Sequence changes in a nanobody against arsenate reductase

The target is arsenate reductase from Salinivirgaceae, possibly a single domain of it.

Target sequence: MATTVLILSDKNETRSLILEGWLKYYAKSDAEITSAGLESGKLNLIAAKAMMEAVIDITKYKSKALDSLENDNFDHIITLTEEAHKLTLNKFPKAQIHHKPTLHPLNENDEDMEKLKKHRKTVNELEEYAMEFTHKHIRKLI

Starting nanobody, numbered sequentially along the chain: QVQLVESGGGLVQAGGSLRLSCAASGSVFSGNPMGWYRQAPGKQRELVAAIVGPDTIFYADSVKGRFTLSRDNAKNTVYLQMNSLKPEDTAVYYCNVRILRRYWGQGTQVTVSS

Co-folded model of the target and the binder:
Amino acid sequence: MATTVLILSDKNETRSLILEGWLKYYAKSDAEITSAGLESGKLNLIAAKAMMEAVIDITKYKSKALDSLENDNFDHIITLTEEAHKLTLNKFPKAQIHHKPTLHPLNENDEDMEKLKKHRKTVNELEEYAMEFTHKHIRKLI
Amino acid sequence: QVQLVESGGGLVQAGGSLRLSCAASGSVFSGNPMGWYRQAPGKQRELVAAIVGPDTIFYADSVKGRFTLSRDNAKNTVYLQMNSLKPEDTAVYYCNVRILRRYWGQGTQVTVSS
């Protein structure tokens, strides 16, 4: 059976969708990757643009709230914010919890080029994390 | 180790056509994301066209309808057919594939004269 992974952030708009894209790429069919937020939101198009620059298409991904998930039985949970992490500490007794605090790259006051640069940095950081996570917990990367 | 070699660049008049090739040292293009990128002097490298899924190809808005990406898995080669070329297409064109990490070719120069 495939390994089940939940990625949890505050709104499931940016960081968790980026990591979902990377984990789906690296894990292939060996894992079922789900992302959600403490609240639902809307896919951040700057994040989608930055991921497409890396040739990973997340434009069809949908933001979801944790409460909307039909399945809550996960082998691994990756939390990207302190608030998401605190929520999971006592609620998922069978899951291995991994905390990867990740800075939110969107500042609405930034100019467009600076917004994109910050998103590219997050994309690269989460790619490195996804490679290491996949290799260690899902499938050996060769 | 994967080696990528771009070819097919050169000088062409506006409205003309060029076909770029990216030959790989192994069977890497089936199942792996790959893209053609370009970098004009003084500008950042930008994605031009990419194979993003088994049957899904992305094109940048600036090249849609003019450029066609294709691949020949038997030859471990991808192609970028560039038609109706404009001076704004002048750049060094790079091939990239992602396996465990990104692999880049050395680039091929495309110059489009008016």
């Amino acid at each position: 059976m495939a390994t089940t992974v939940l990625i949890l952030s505050d709104k499931n708009e940016t960081r968790s969708l980026i990591l979902e894209g990377w984990l789906k790429y690296y894990a292939k069919s060996d894992a079922e990757i789900t992302s959600a937020g403490l609240e639902s939101g809307k896919l951040n198009l700057i994040a989608a643009k930055a991921m497409m620059e890396a040739v990973i298409d997340i434009t069809k991904y949908k933001s979801k709230a944790l409460d909307s998930l039909e399945n809550d039985n996960f082998d691994h949970i990756i939390t990207l914010t302190e608030e998401a992490h605190k929520l999971t500490l006592n609620k998922f007794p069978k899951a291995q919890i991994h905390h990867k605090p990740t800075l939110h790259p969107l500042n609405e006051n930034d100019e467009d080029m600076e917004k994109l640069k910050k998103h590219r940095k997050t994309v690269n950081e989460l790619e490195e994390y996804a490679m290491e996570f996949t290799h260690k917990h899902i499938r050996k990367l060769i | 180790q994967v080696q990528l070699v771009e070819s097919g660049g050169g000088l062409v008049q506006a409205g003309g056509s060029l076909r770029l090739s990216c030959a790989a040292s192994g069977s890497v293009f089936s199942g792996n994301p790959m893209g053609w990128y370009r970098q004009a002097p003084g500008k950042q490298r930008e994605l031009v066209a990419a194979i993003v899924g088994p049957d899904t190809i992305f094109y940048a808005d600036s090249v849609k309808g003019r450029f066609t990406l294709s691949r020949d898995n038997a030859k471990n080669t991808v192609y970028l057919q560039m038609n109706s070329l404009k001076p704004e297409d002048t750049a060094v064109y790079y091939c990239n594939v992602r396996i465990l990490r990104r692999y880049w070719g050395q680039g091929t120069q495309v110059t489009v004269s008016s």

All structures and binding effects described here are computed predictions, not laboratory measurements.

The first variant changes P to N at position 33, in the nanobody's CDR1 loop. The starting design has no reliable placement on the target, so the proline has no known partners. Predicted binding is stronger, and this variant becomes the running best. N33 rests against target Y25 and V55, hydrogen bonding to Y25 through backbone and also to the backbone of V55. Proline has neither a backbone NH nor a polar side chain, so asparagine probably supplies an anchor that was missing.

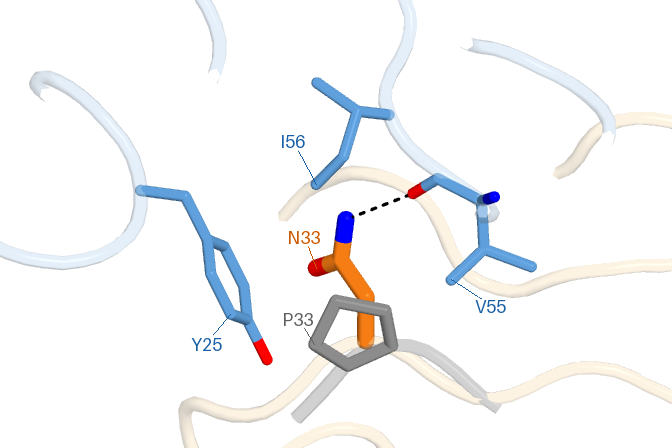
P to N at position 33 near target Y25, V55 and I56, with the old side chain gray, the new one orange and target residues blue. In every panel, a dashed line is a polar contact in that particular model; the text follows the consensus of the predictions, so the two can differ.

Next comes R to K at position 98, in CDR3. The arginine lies against target W22, Y25 and V55, makes hydrogen bonds involving backbone with Y25 and A54, and forms a salt bridge with E127. Predicted affinity falls, and R98 stays. The lysine variant cannot be placed reliably. Charge alone seems insufficient: arginine's flat guanidinium group can lie along aromatic rings while donating hydrogen bonds in several directions.

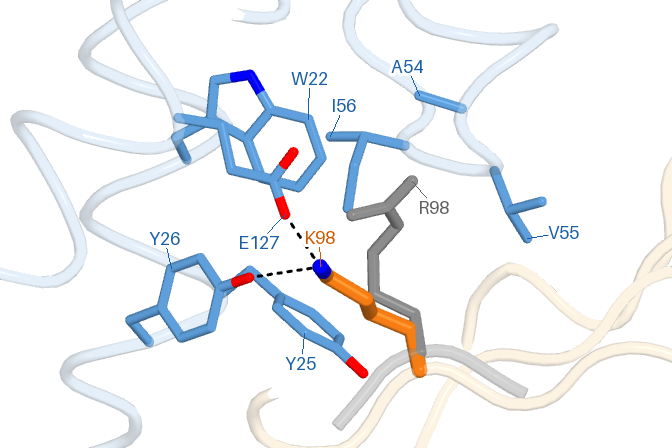
R to K at position 98, with target W22, Y25, A54, V55 and E127.

Also in CDR3 is R to G at position 101, where the arginine has no lasting contact with the target. Predicted binding is much stronger, making this the running best. G101 gains a backbone hydrogen bond to target Y26, although nanobody L47 loses contact with target V55. Glycine may let the loop bend or approach closely enough to make the new bond.

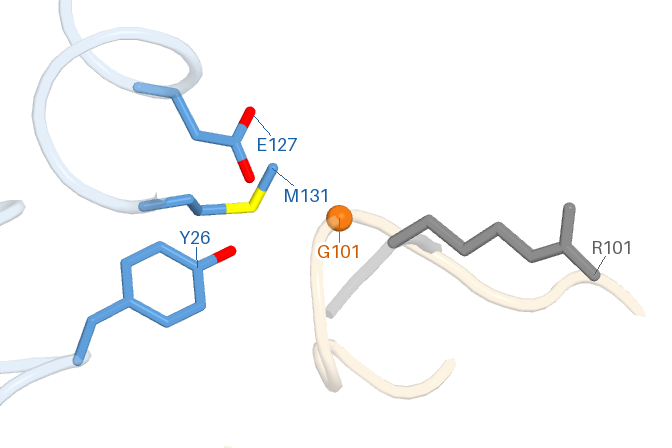
R to G at position 101, with target Y26, E127 and M131.

The following mutation is G to K at position 35, a CDR1 residue that only grazes target V55. Predicted affinity falls steeply, so the glycine is kept. No dependable pose emerges, probably because there is too little room for a side chain beside V55.

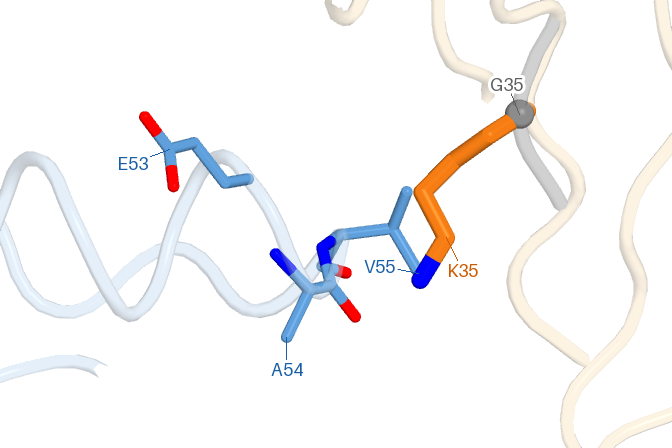
G to K at position 35, laid onto the earlier design's pose, with target E53, A54 and V55.

In CDR2, F to E at position 58 replaces a ring that sits against target M52. The variant badly underperforms in silico and is set aside. Its placement is uncertain. Methionine pairs well with aromatic rings, and a carboxylate is likely a poor substitute on this nonpolar surface.

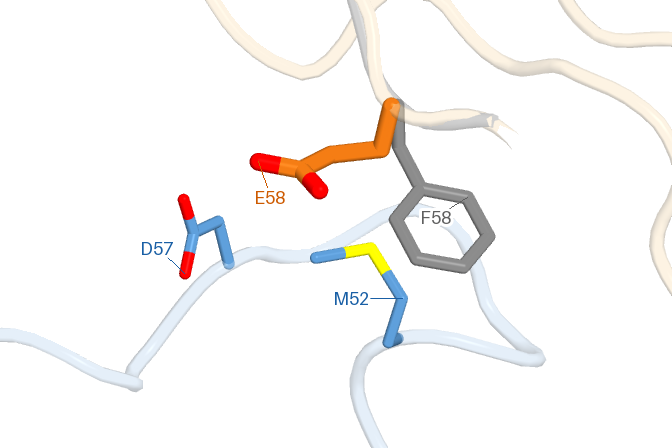
F to E at position 58, laid onto the earlier design's pose, with target M52 and D57.

Another CDR2 mutation, A to W at position 50, replaces a methyl group that touches target V55. Predicted binding is much weaker, and A50 remains. The complex no longer has a well-defined arrangement, which suggests that tryptophan overfills a space suited to alanine.

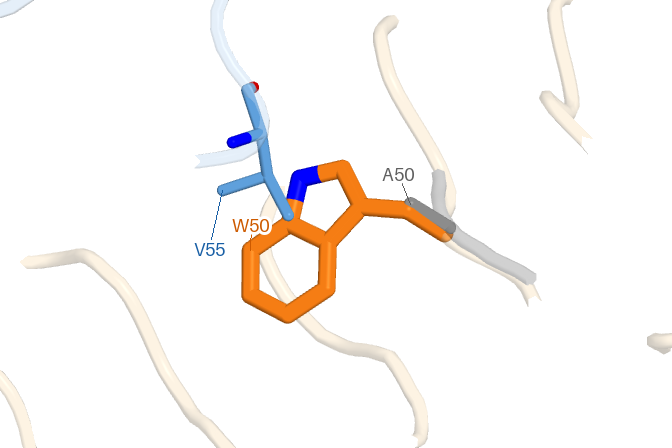
A to W at position 50, laid onto the earlier design's pose, with target V55.

G to I at position 101 revisits the glycine that makes a backbone hydrogen bond to target Y26. Predicted affinity falls sharply, and the running best keeps G101. Isoleucine finds no stable partner, although nanobody L47 now touches target V55 and nanobody L100 touches target M131. Neither arginine nor isoleucine makes the Y26 bond, so it probably depends on glycine's smallness or flexibility.

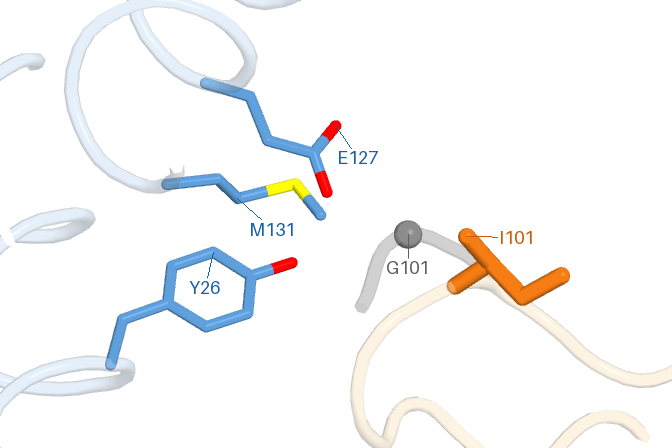
G to I at position 101, with target Y26, E127 and M131.

Back in CDR1, G to E at position 31 alters a residue with a backbone hydrogen bond to target K28. Predicted binding is essentially unchanged, and the mutation is not adopted. E31 keeps that bond but forms no salt bridge with the lysine. A main-chain contact can survive a change of side chain, which likely explains the tolerance.

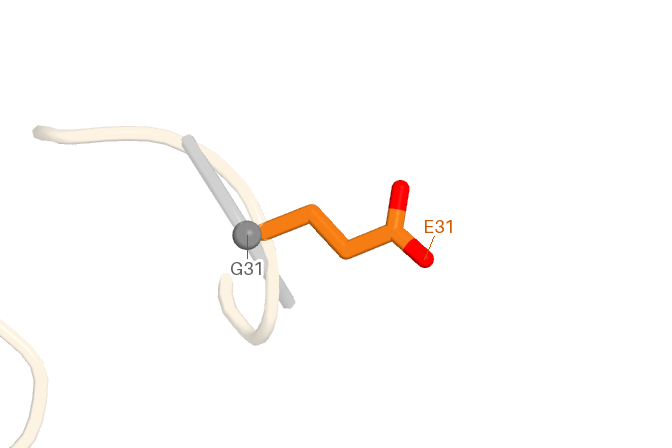
G to E at position 31, with no target residue close enough to be drawn.

With F to D at position 58, the ring against target M52 gives way to a short acidic side chain. Predicted affinity falls a long way, so F58 is retained. As with glutamate, no trustworthy pose results. Both acids remove the nonpolar contact and add a charge, and these variants cannot separate the two effects.

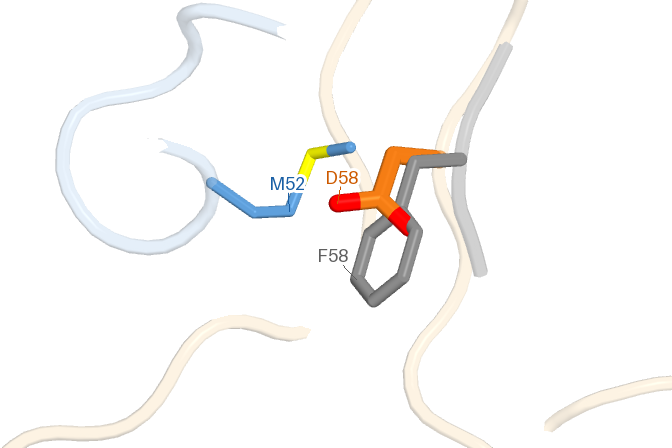
F to D at position 58, laid onto the earlier design's pose, with target M52.

The next variant carries N to F at position 32, where the CDR1 asparagine lightly brushes target Y25 and K28. It underperforms in silico and is dropped. F32 only skims Y25 and no longer touches K28. The ring appears to gain no useful packing, though such faint contacts explain little of the loss.

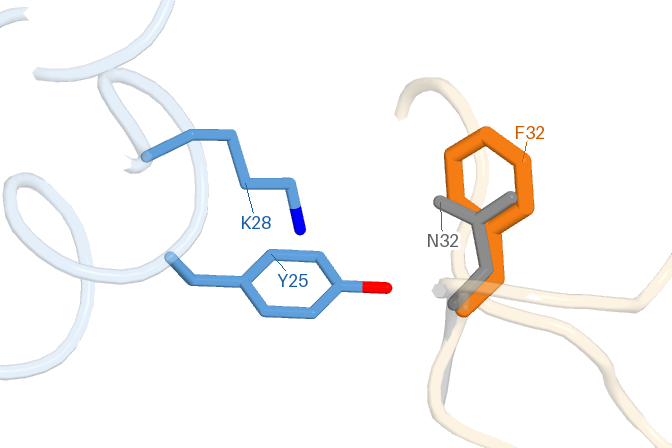
N to F at position 32, with target Y25 and K28.

N to G at position 33 removes the side chain from a residue that both nestles against and hydrogen bonds to target Y25 and V55. Predicted binding is far weaker, and N33 stays. Glycine preserves only the backbone hydrogen bond to Y25. The asparagine side chain therefore seems to matter in its own right.

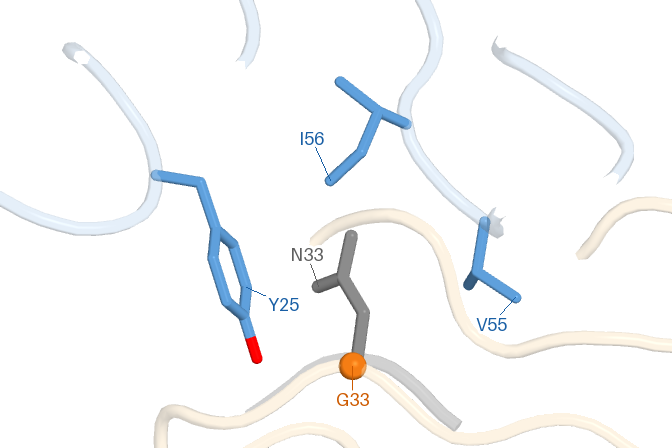
N to G at position 33, with target Y25, V55 and I56.

G to S at position 35 puts a small polar group where glycine just reaches target V55. This variant underperforms by a wide margin in silico, leaving the running best unchanged. S35 makes fuller contact with V55, but more contact need not be favorable. Taken with the lysine result, this suggests that even a small side chain crowds the valine, or that polar groups are costly to bury there.

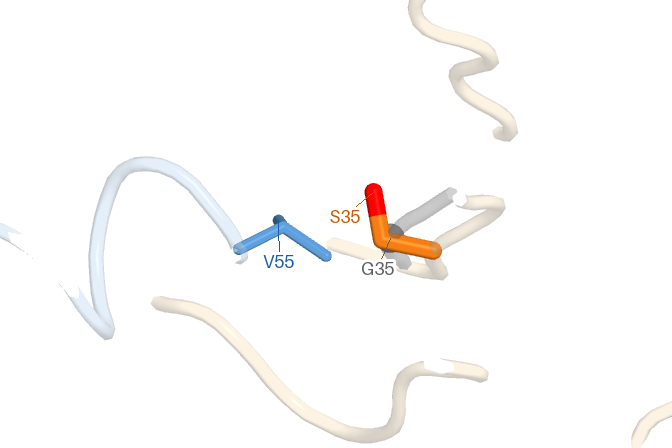
G to S at position 35, with target V55.

In CDR3, L to W at position 100 enlarges a residue that leans on target L141. Predicted affinity holds about level, so the leucine is kept. W100 touches target Y26 and R139 as well as L141. This spot apparently has room for bulk, but the wider contact brings no net benefit.

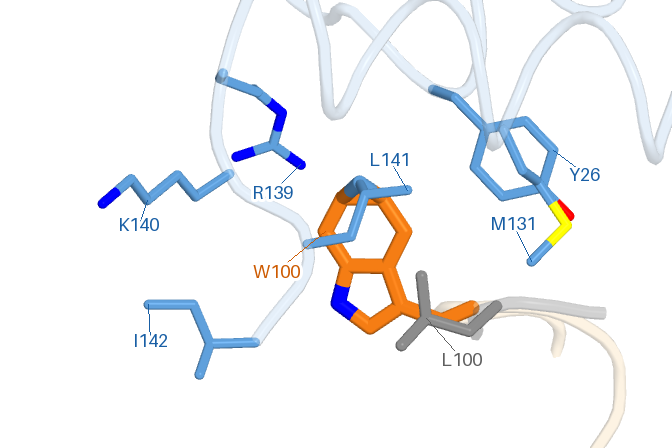
L to W at position 100, with target residues including Y26, M131, R139 and L141.

Nearby, R to Q at position 102 replaces an arginine in glancing contact with target E53. The variant outperforms the running best in silico and takes its place. Q102 has no persistent target contact, while nanobody L47 regains its contact with target V55. The nanobody may settle slightly differently, but the contacts give no clear explanation, since L47 also touched V55 in the weaker I101 variant.

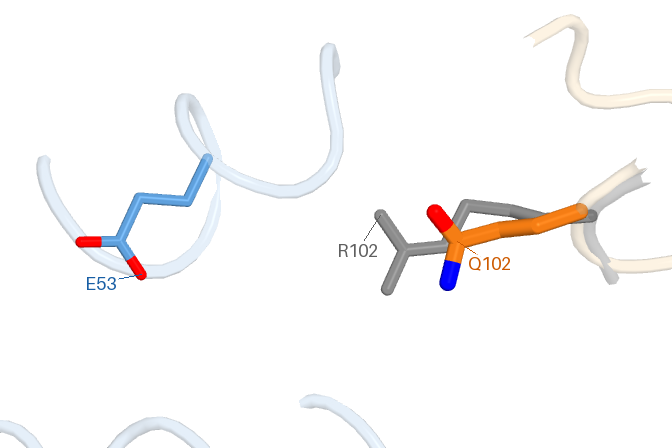
R to Q at position 102, with target E53.

N to P at position 33 restores the starting residue in place of the asparagine that contacts and hydrogen bonds to target Y25 and V55. Predicted affinity falls heavily, and the mutation is discarded. P33 still touches both residues but hydrogen bonds to neither, and nanobody G101 loses its bond to target Y26. New contacts form between nanobody V52 and target M52, nanobody I99 and target Y25, and nanobody L100 and target Y26, without making up the loss. Together with the glycine variant, this suggests that position 33 needs both packing and hydrogen bonding.

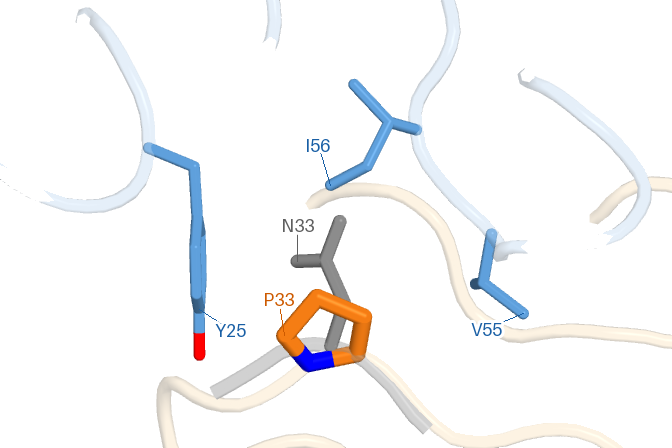
N to P at position 33, with target Y25, V55 and I56.

N to D at position 32 places a negative charge on the residue that lightly meets target Y25 and K28. Predicted binding is much weaker, so N32 remains. D32 forms a salt bridge with K28, and the contacts therefore do not explain the result. Since phenylalanine also fares worse, asparagine may help to shape CDR1.

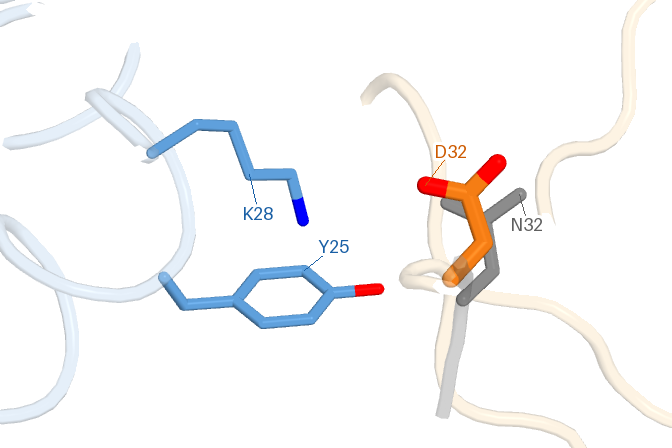
N to D at position 32, with target Y25 and K28.

The best design overall carries P to N at position 33, R to G at position 101 and R to Q at position 102. Its predicted binding is far stronger than that of the starting design, and its interface is modelled with confidence.

Final nanobody: QVQLVESGGGLVQAGGSLRLSCAASGSVFSGNNMGWYRQAPGKQRELVAAIVGPDTIFYADSVKGRFTLSRDNAKNTVYLQMNSLKPEDTAVYYCNVRILGQYWGQGTQVTVSS

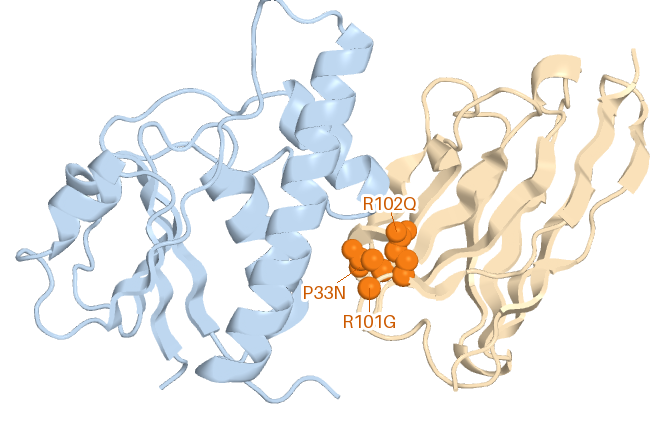
The final complex, with the target pale blue, the nanobody pale orange and side chains that differ from the start as orange spheres.

The predictions favor a binder that fits closely around target Y25 and V55. On the nanobody, that means asparagine at 33 for packing and hydrogen bonds, arginine at 98 to link target W22, Y25, A54 and E127, and glycine at 101 for the backbone bond to target Y26. They also favor glycine at 35 and alanine at 50 beside target V55, and phenylalanine at 58 against target M52. Nanobody Y37, L47 and V52 contribute contacts too, but were never varied.

Away from that core, the predictions prefer asparagine at nanobody position 32 and glutamine over arginine at 102, while tolerating glutamate at 31 and tryptophan at 100. They argue against added bulk at 35, 50 and 101, acids at 32 and 58, phenylalanine at 32, proline or glycine at 33, and lysine at 98. On this target, an extra contact or salt bridge does not by itself mean stronger predicted binding.